# An antibody Fv against a halobacterial output domain

Our target is the halobacterial output domain-containing protein from Halorientalis.

Target sequence, possibly one domain of the protein: MADESISYALVRKVAAEKEVDPAALTPLHDVIDPDALESMFDDTGGSVLRNGHVSFDYEGFTVEIDHERSVSLRANHDDG

Starting Fv, numbered sequentially along each chain: VH: EVTLKESGPALVKPTQTLTLTCTFSGFSLSTNGIAVGWIRQPPGKALEWLANINWNGFKRYNPSLKNRLTISKDTSKNQVVLTMTNMDPVDTATYYCARRDSTAFDVWGQGTMVTVSS VL: DIQMTQSPSSLSASVGDRVTITCLASEDVLNALAWYQQKPGKAPKLLIYAASTLQSGVPSRFSGSGSGTDYTLTISSLQPEDFATYYCQQDFMTPLTFGGGTKVEIK

Modelled complex:
């Protein structure tokens, strides 16, 4: 079973949520270092993250990635 | 009108450090989604990406050259500077700077030929 | 690193011919693919971005197609000004990488 890259999963999820071609998005490498993101979830003999998470803004969402590599999106807006 | 222009030495000796300046106009590197990148092309060969610097200050380098490259910007002067250490004759190429909007290098400078020779 | 393999490396064609150039990526680039035209002594010029979107000011005889790892640039009716070298480039993942180029020459 091949490991799924967080970068691919994230870009596909955002593109699906916005109903656009992935190529219409701002490239992920413009917003965060994709290699650094992947290495935070690499397991080379133990967890790199145990109860932590990564959070950043991308394409109008707050992106959260937990220690289980689960990607969550929350729309950014200020209408109450 | 968007323009970019490369400046720097035409001749560099082996082991020296190359410093190239990209001066641009018609856009701001503070605009979300905008980056400036450096691409080189040895005579008769394909294009090779070197580095990008984007609107939020993020830098990316070609990992094959990462320990030799430094990119920086001065947004107030509309300039991006590339420094490449330990030049070798194989680094002889035309060096371009180009604007990258969110998806592609849409405007290129004319390029500057850099020859590395004793 | 995502490698871009372009074919053919060169081709000869006549004015009016339909020309097809292929770009094969070693991994899915999620349509983050651009095509450039370069004439001798000149900087590259963007033709197509996002696999199939025509850059403003580019003639409609140029089109891009494909998805995943397989992408194609088509010139539907070759014109004298189209004799040039063409490059594909993926923009999904750093290092950003270019194909080896396809030189289109007069037959």

Every structure and every change in binding described here is a computed prediction, not a measurement.

## CDR-L3 and CDR-H2

Let's begin with light F92→V, at a phenylalanine that rests against target Y8 and V11. This CDR-L3 mutation is predicted to leave binding about as it is, so the starting design remains our running best. Valine only grazes target Y8 and H29, and light L30 loses touch with target R12. The contacts don't explain why those losses are tolerated.

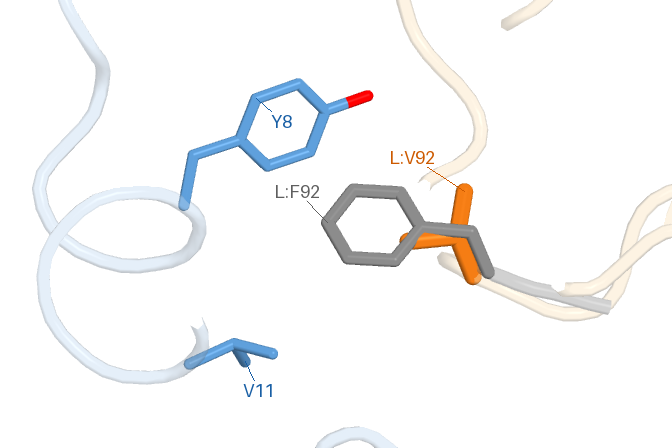
Light F92→V beside target Y8 and V11, with the old side chain in gray, the new one in orange and target residues in blue. Each close-up shows one of several predicted models, with close polar atoms joined by dashes; the text follows the consensus of the predictions, so the two can differ.

Next is heavy F58→H, where the CDR-H2 phenylalanine lies across target D30, V31 and I32. We would expect this variant to bind more weakly than the running best. It has no reliable modelled pose, but histidine may be too polar for this partly hydrophobic patch.

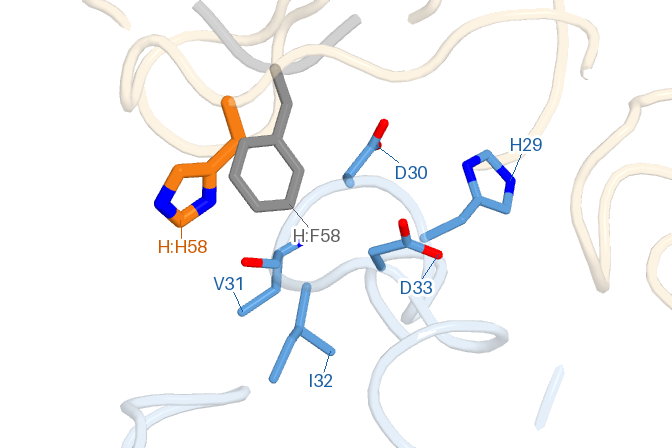
Heavy F58→H with target H29 through D33.

Now take light D91→T. This CDR-L3 aspartate makes a backbone hydrogen bond to target H29. The variant shows better predicted binding and becomes the running best. Threonine merely brushes target P27 and H29, and light N31 loses its packing against target D21, so added contact isn't the explanation. Perhaps it helps to shed a negative charge when facing an acidic target.

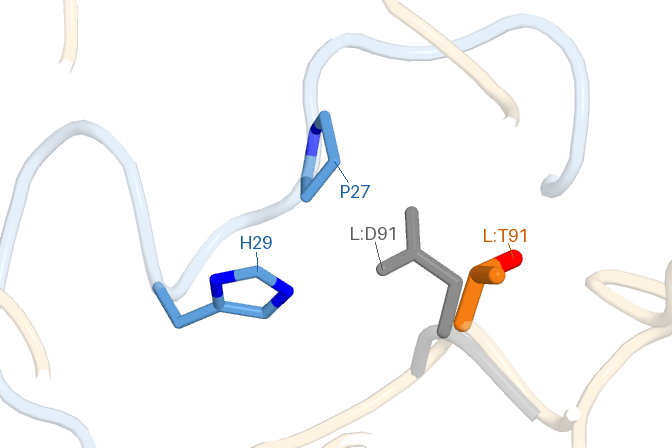
Light D91→T with target P27 and H29.

## CDR-L1 and its target neighbours

With light T91 in place, consider light L30→F. The leucine nestles among target Y8, V11, R12 and P22. If this mutation is made, binding is likely to be far worse, so leucine stays. No dependable pose emerges, though we might infer that a rigid ring fits this space poorly.

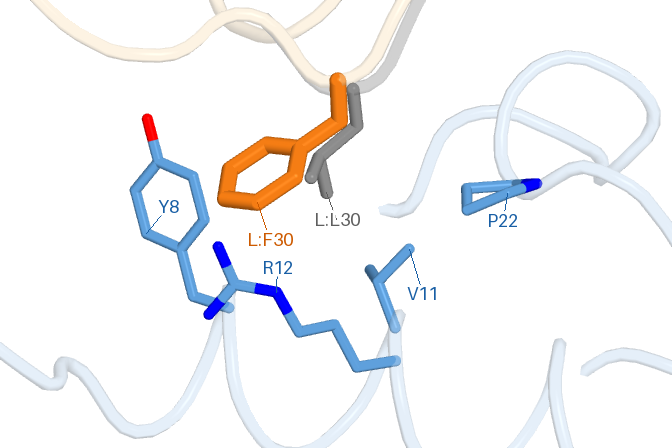
Light L30→F, laid onto the earlier design's pose, with target Y8, V11, R12 and P22.

Next door, light N31→D replaces an asparagine that hydrogen-bonds to target D21. This CDR-L1 mutation is predicted to weaken binding, and we leave it behind. The new aspartate sits against target D21, putting two negative charges together. That repulsion probably outweighs a hydrogen bond gained between heavy N56 and the backbone of target D30.

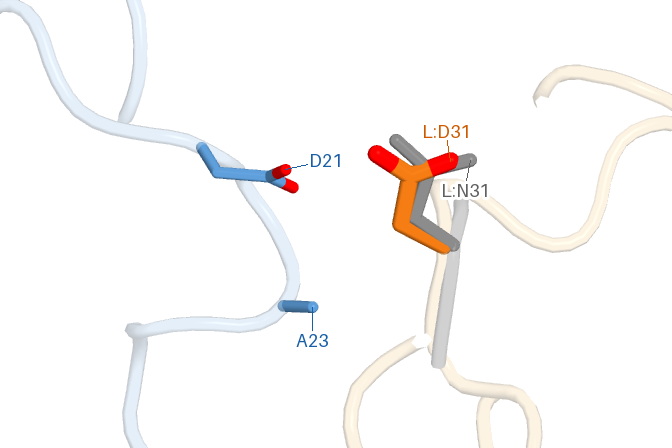
Light N31→D with target D21 and A23.

## The heavy chain around target D30

We cross over for heavy F58→L. In the running best, this ring spans target H29 through D33. We would expect the variant to bind about as tightly, so it isn't carried forward. Leucine touches just target D30 and V31. Meanwhile, heavy N54 and N56 gain contacts with target D30, and light N31 settles against target D21 again. A nonpolar side chain seems able to serve here without being aromatic.

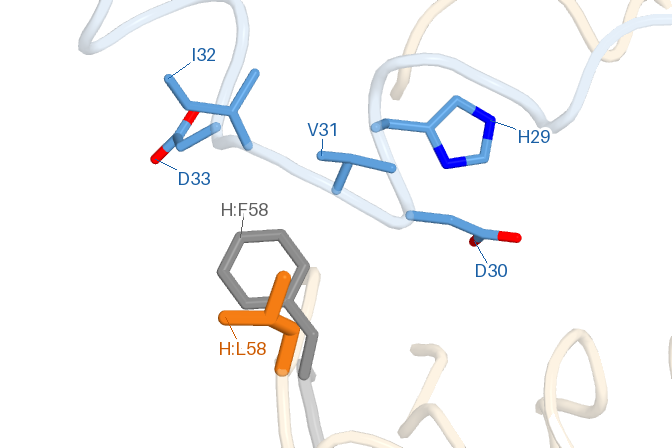
Heavy F58→L with target H29 through D33.

What about heavy R100→L? This CDR-H3 arginine forms a salt bridge with target D30. The variant shows far poorer predicted binding, so arginine stays. There is no trustworthy pose to inspect, but leucine cannot pair with a carboxylate, which suggests that the salt bridge is an anchor.

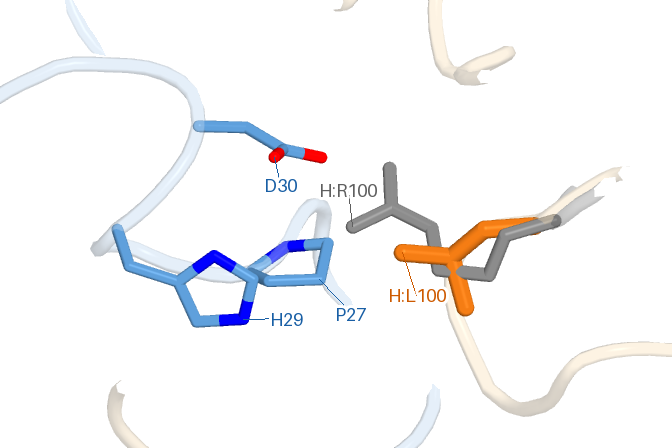
Heavy R100→L with target P27, H29 and D30.

Heavy N56→G changes a CDR-H2 asparagine that has no consistent contact with the target. With this mutation, predicted binding is comparable, and the running best stands. Glycine makes no lasting contact either, so the side chain probably contributes little.

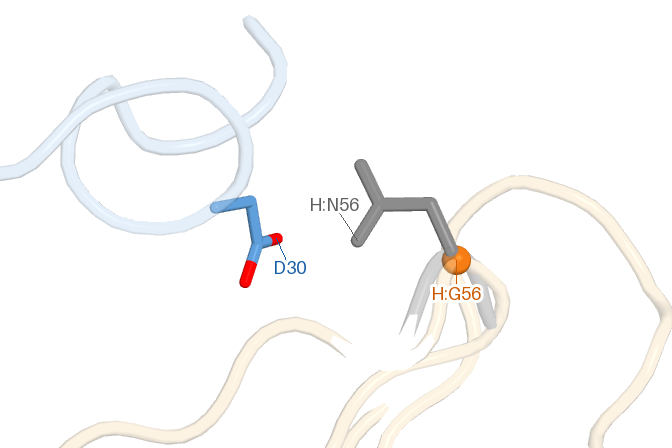
Heavy N56→G with target D30.

## The light chain around target Y8

Here is light F92→V again, now alongside light T91. The ring still lies against target Y8 and V11. This time the CDR-L3 mutation is predicted to weaken binding, and phenylalanine stays. Valine again skims target Y8 and H29, while light M93 comes into contact with target Y8. The ring may matter more once its neighbour has changed, though the contacts don't show why. Notice that the same mutation can fare differently in different backgrounds.

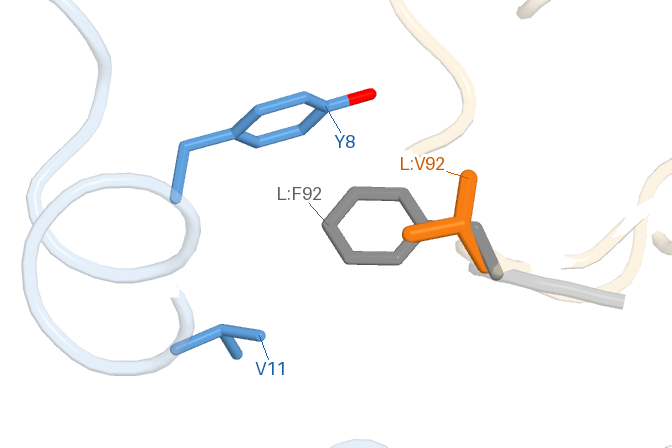
Light F92→V with target Y8 and V11.

Light D28→R reverses a charge in CDR-L1. The aspartate forms a salt bridge with target R12, and its backbone hydrogen-bonds to target Y8. We would expect this variant to bind more weakly than the running best, so we set it aside. Arginine leans on target Y8 and hydrogen-bonds to it, while light F92 and M93 reach target S7 and P34, respectively. But the salt bridge is gone, as are hydrogen bonds from light E27 to target Y8 and from light N31 to target D21. The added packing apparently cannot replace those polar contacts.

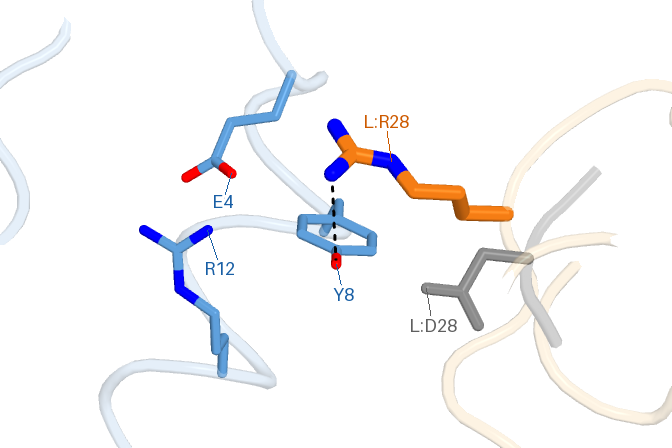
Light D28→R with target E4, Y8 and R12.

Light L30→V shortens the leucine lying among target Y8, V11, R12 and P22. The variant shows far poorer predicted binding and is dropped. It cannot be placed on the target with confidence. Since phenylalanine also fares badly, this site seems to need leucine's particular reach and shape as well as its hydrophobicity.

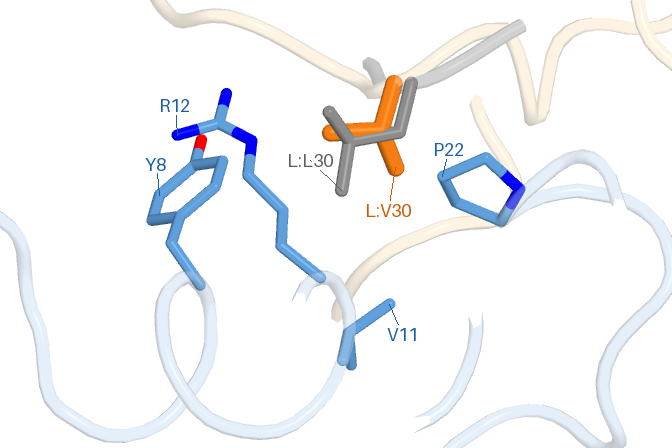
Light L30→V with target Y8, V11, R12 and P22.

## Facing target V31 and A23

Now consider heavy F58→I, replacing the ring that spans target H29 through D33. If this mutation is made, binding is expected to be better, and we have a new running best. Isoleucine contacts only target V31, so the extent of contact doesn't explain the gain. With histidine worse and leucine about level, a plausible reading is that the site prefers a nonpolar residue, and that isoleucine's branching near the backbone suits it especially well.

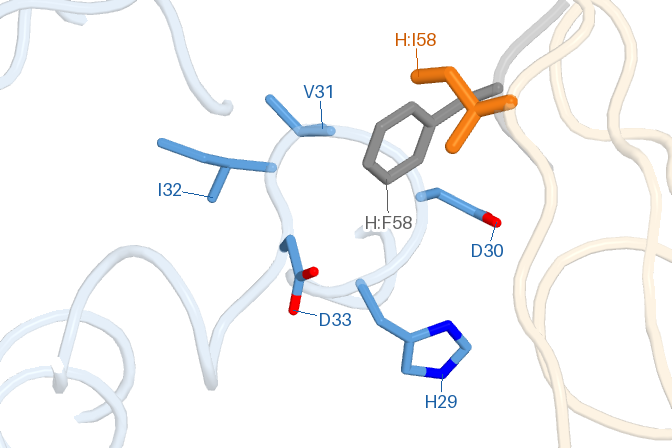
Heavy F58→I with target H29 through D33.

On that background comes light A32→V, at an alanine that only just reaches target A23. This CDR-L1 mutation is predicted to strengthen binding, so it joins light T91 and heavy I58 in the running best. Valine now packs against target A23, and its extra methyl groups probably close a small nonpolar gap.

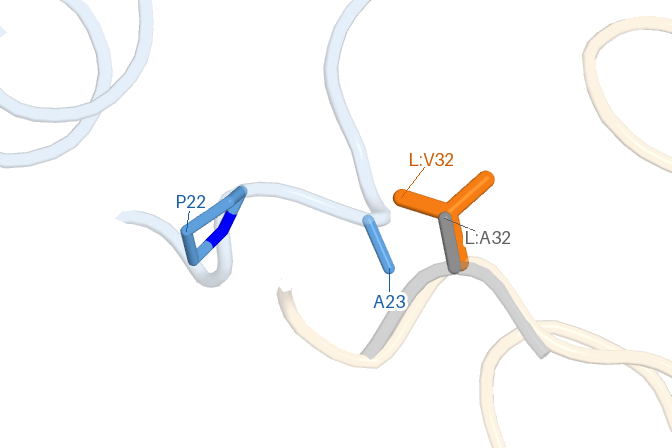
Light A32→V with target P22 and A23.

## CDR-H1 and CDR-L3

Heavy G33→N adds a side chain in CDR-H1, where glycine makes no regular contact with the target. We would expect the variant to bind about as tightly as the running best, which we keep. Asparagine does hydrogen-bond to target T26, but that bond may simply replace one to water.

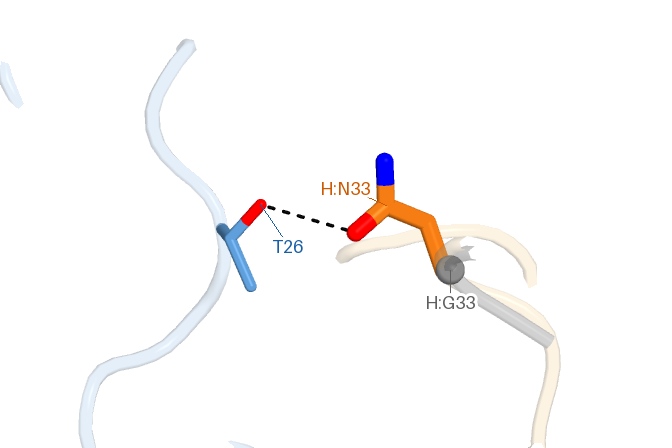
Heavy G33→N with target T26.

Back in CDR-L3, light F92→D swaps the ring against target Y8 and V11 for an aspartate. The variant shows far poorer predicted binding and isn't kept. Its pose is too uncertain to read. Aspartate presumably gives up the ring's packing, as valine does, and also brings a charge to a hydrophobic surface.

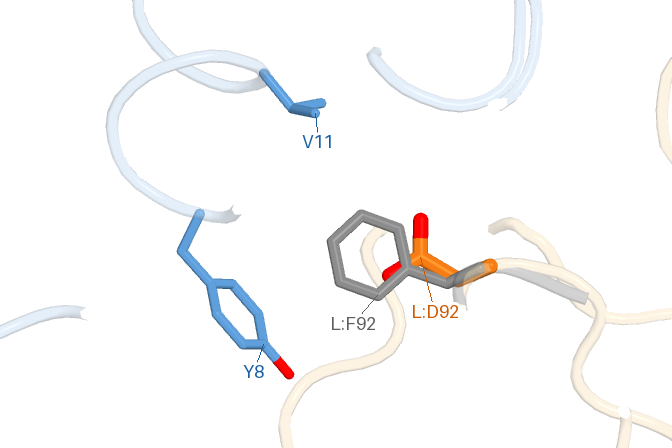
Light F92→D, laid onto the earlier design's pose, with target Y8 and V11.

Heavy N32→F replaces a CDR-H1 asparagine with no persistent target contact. If it is made, binding is expected to be comparable, so the running best is unchanged. The ring only brushes target T26, probably too lightly to matter.

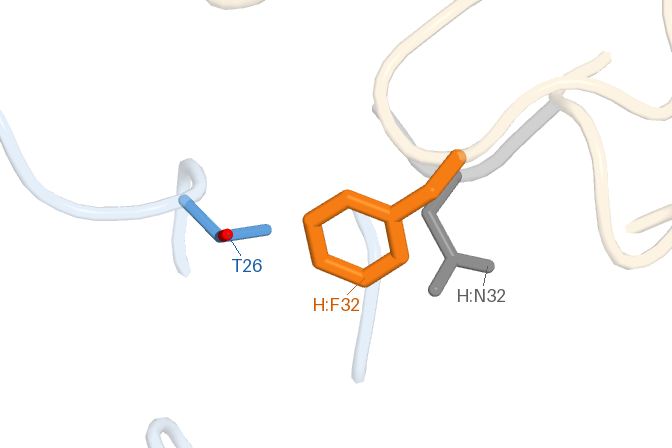
Heavy N32→F with target T26.

## The whole interface

The best design overall carries light D91→T + heavy F58→I + light A32→V. It is predicted to bind far better than the start, with moderate confidence in the modelled interface.

Its sequence: VH: EVTLKESGPALVKPTQTLTLTCTFSGFSLSTNGIAVGWIRQPPGKALEWLANINWNGIKRYNPSLKNRLTISKDTSKNQVVLTMTNMDPVDTATYYCARRDSTAFDVWGQGTMVTVSS VL: DIQMTQSPSSLSASVGDRVTITCLASEDVLNVLAWYQQKPGKAPKLLIYAASTLQSGVPSRFSGSGSGTDYTLTISSLQPEDFATYYCQQTFMTPLTFGGGTKVEIK

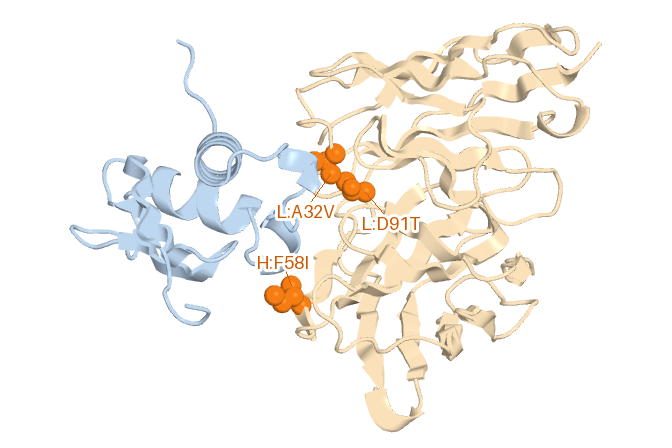
The whole final complex, with the target in pale blue, the binder in pale orange and side chains that differ from the start as orange spheres.

So what does this target want? Around target Y8 and V11, the predictions favor closely fitted hydrophobic side chains: leucine at light 30 and phenylalanine at light 92. They also favor matched polar partners, with light D28 facing target R12, heavy R100 facing target D30, and neutral light N31 hydrogen-bonding to target D21.

Elsewhere they favor compact, branched residues: valine at light 32 against target A23, isoleucine at heavy 58 against target V31, and uncharged threonine at light 91, whose backbone hydrogen-bonds to target H29 in the final model. The mutations tried at heavy 32, 33 and 56 make little predicted difference.

The predictions argue against resizing light L30, breaking either salt bridge, putting histidine at heavy 58, or placing aspartate at light 31 or 92.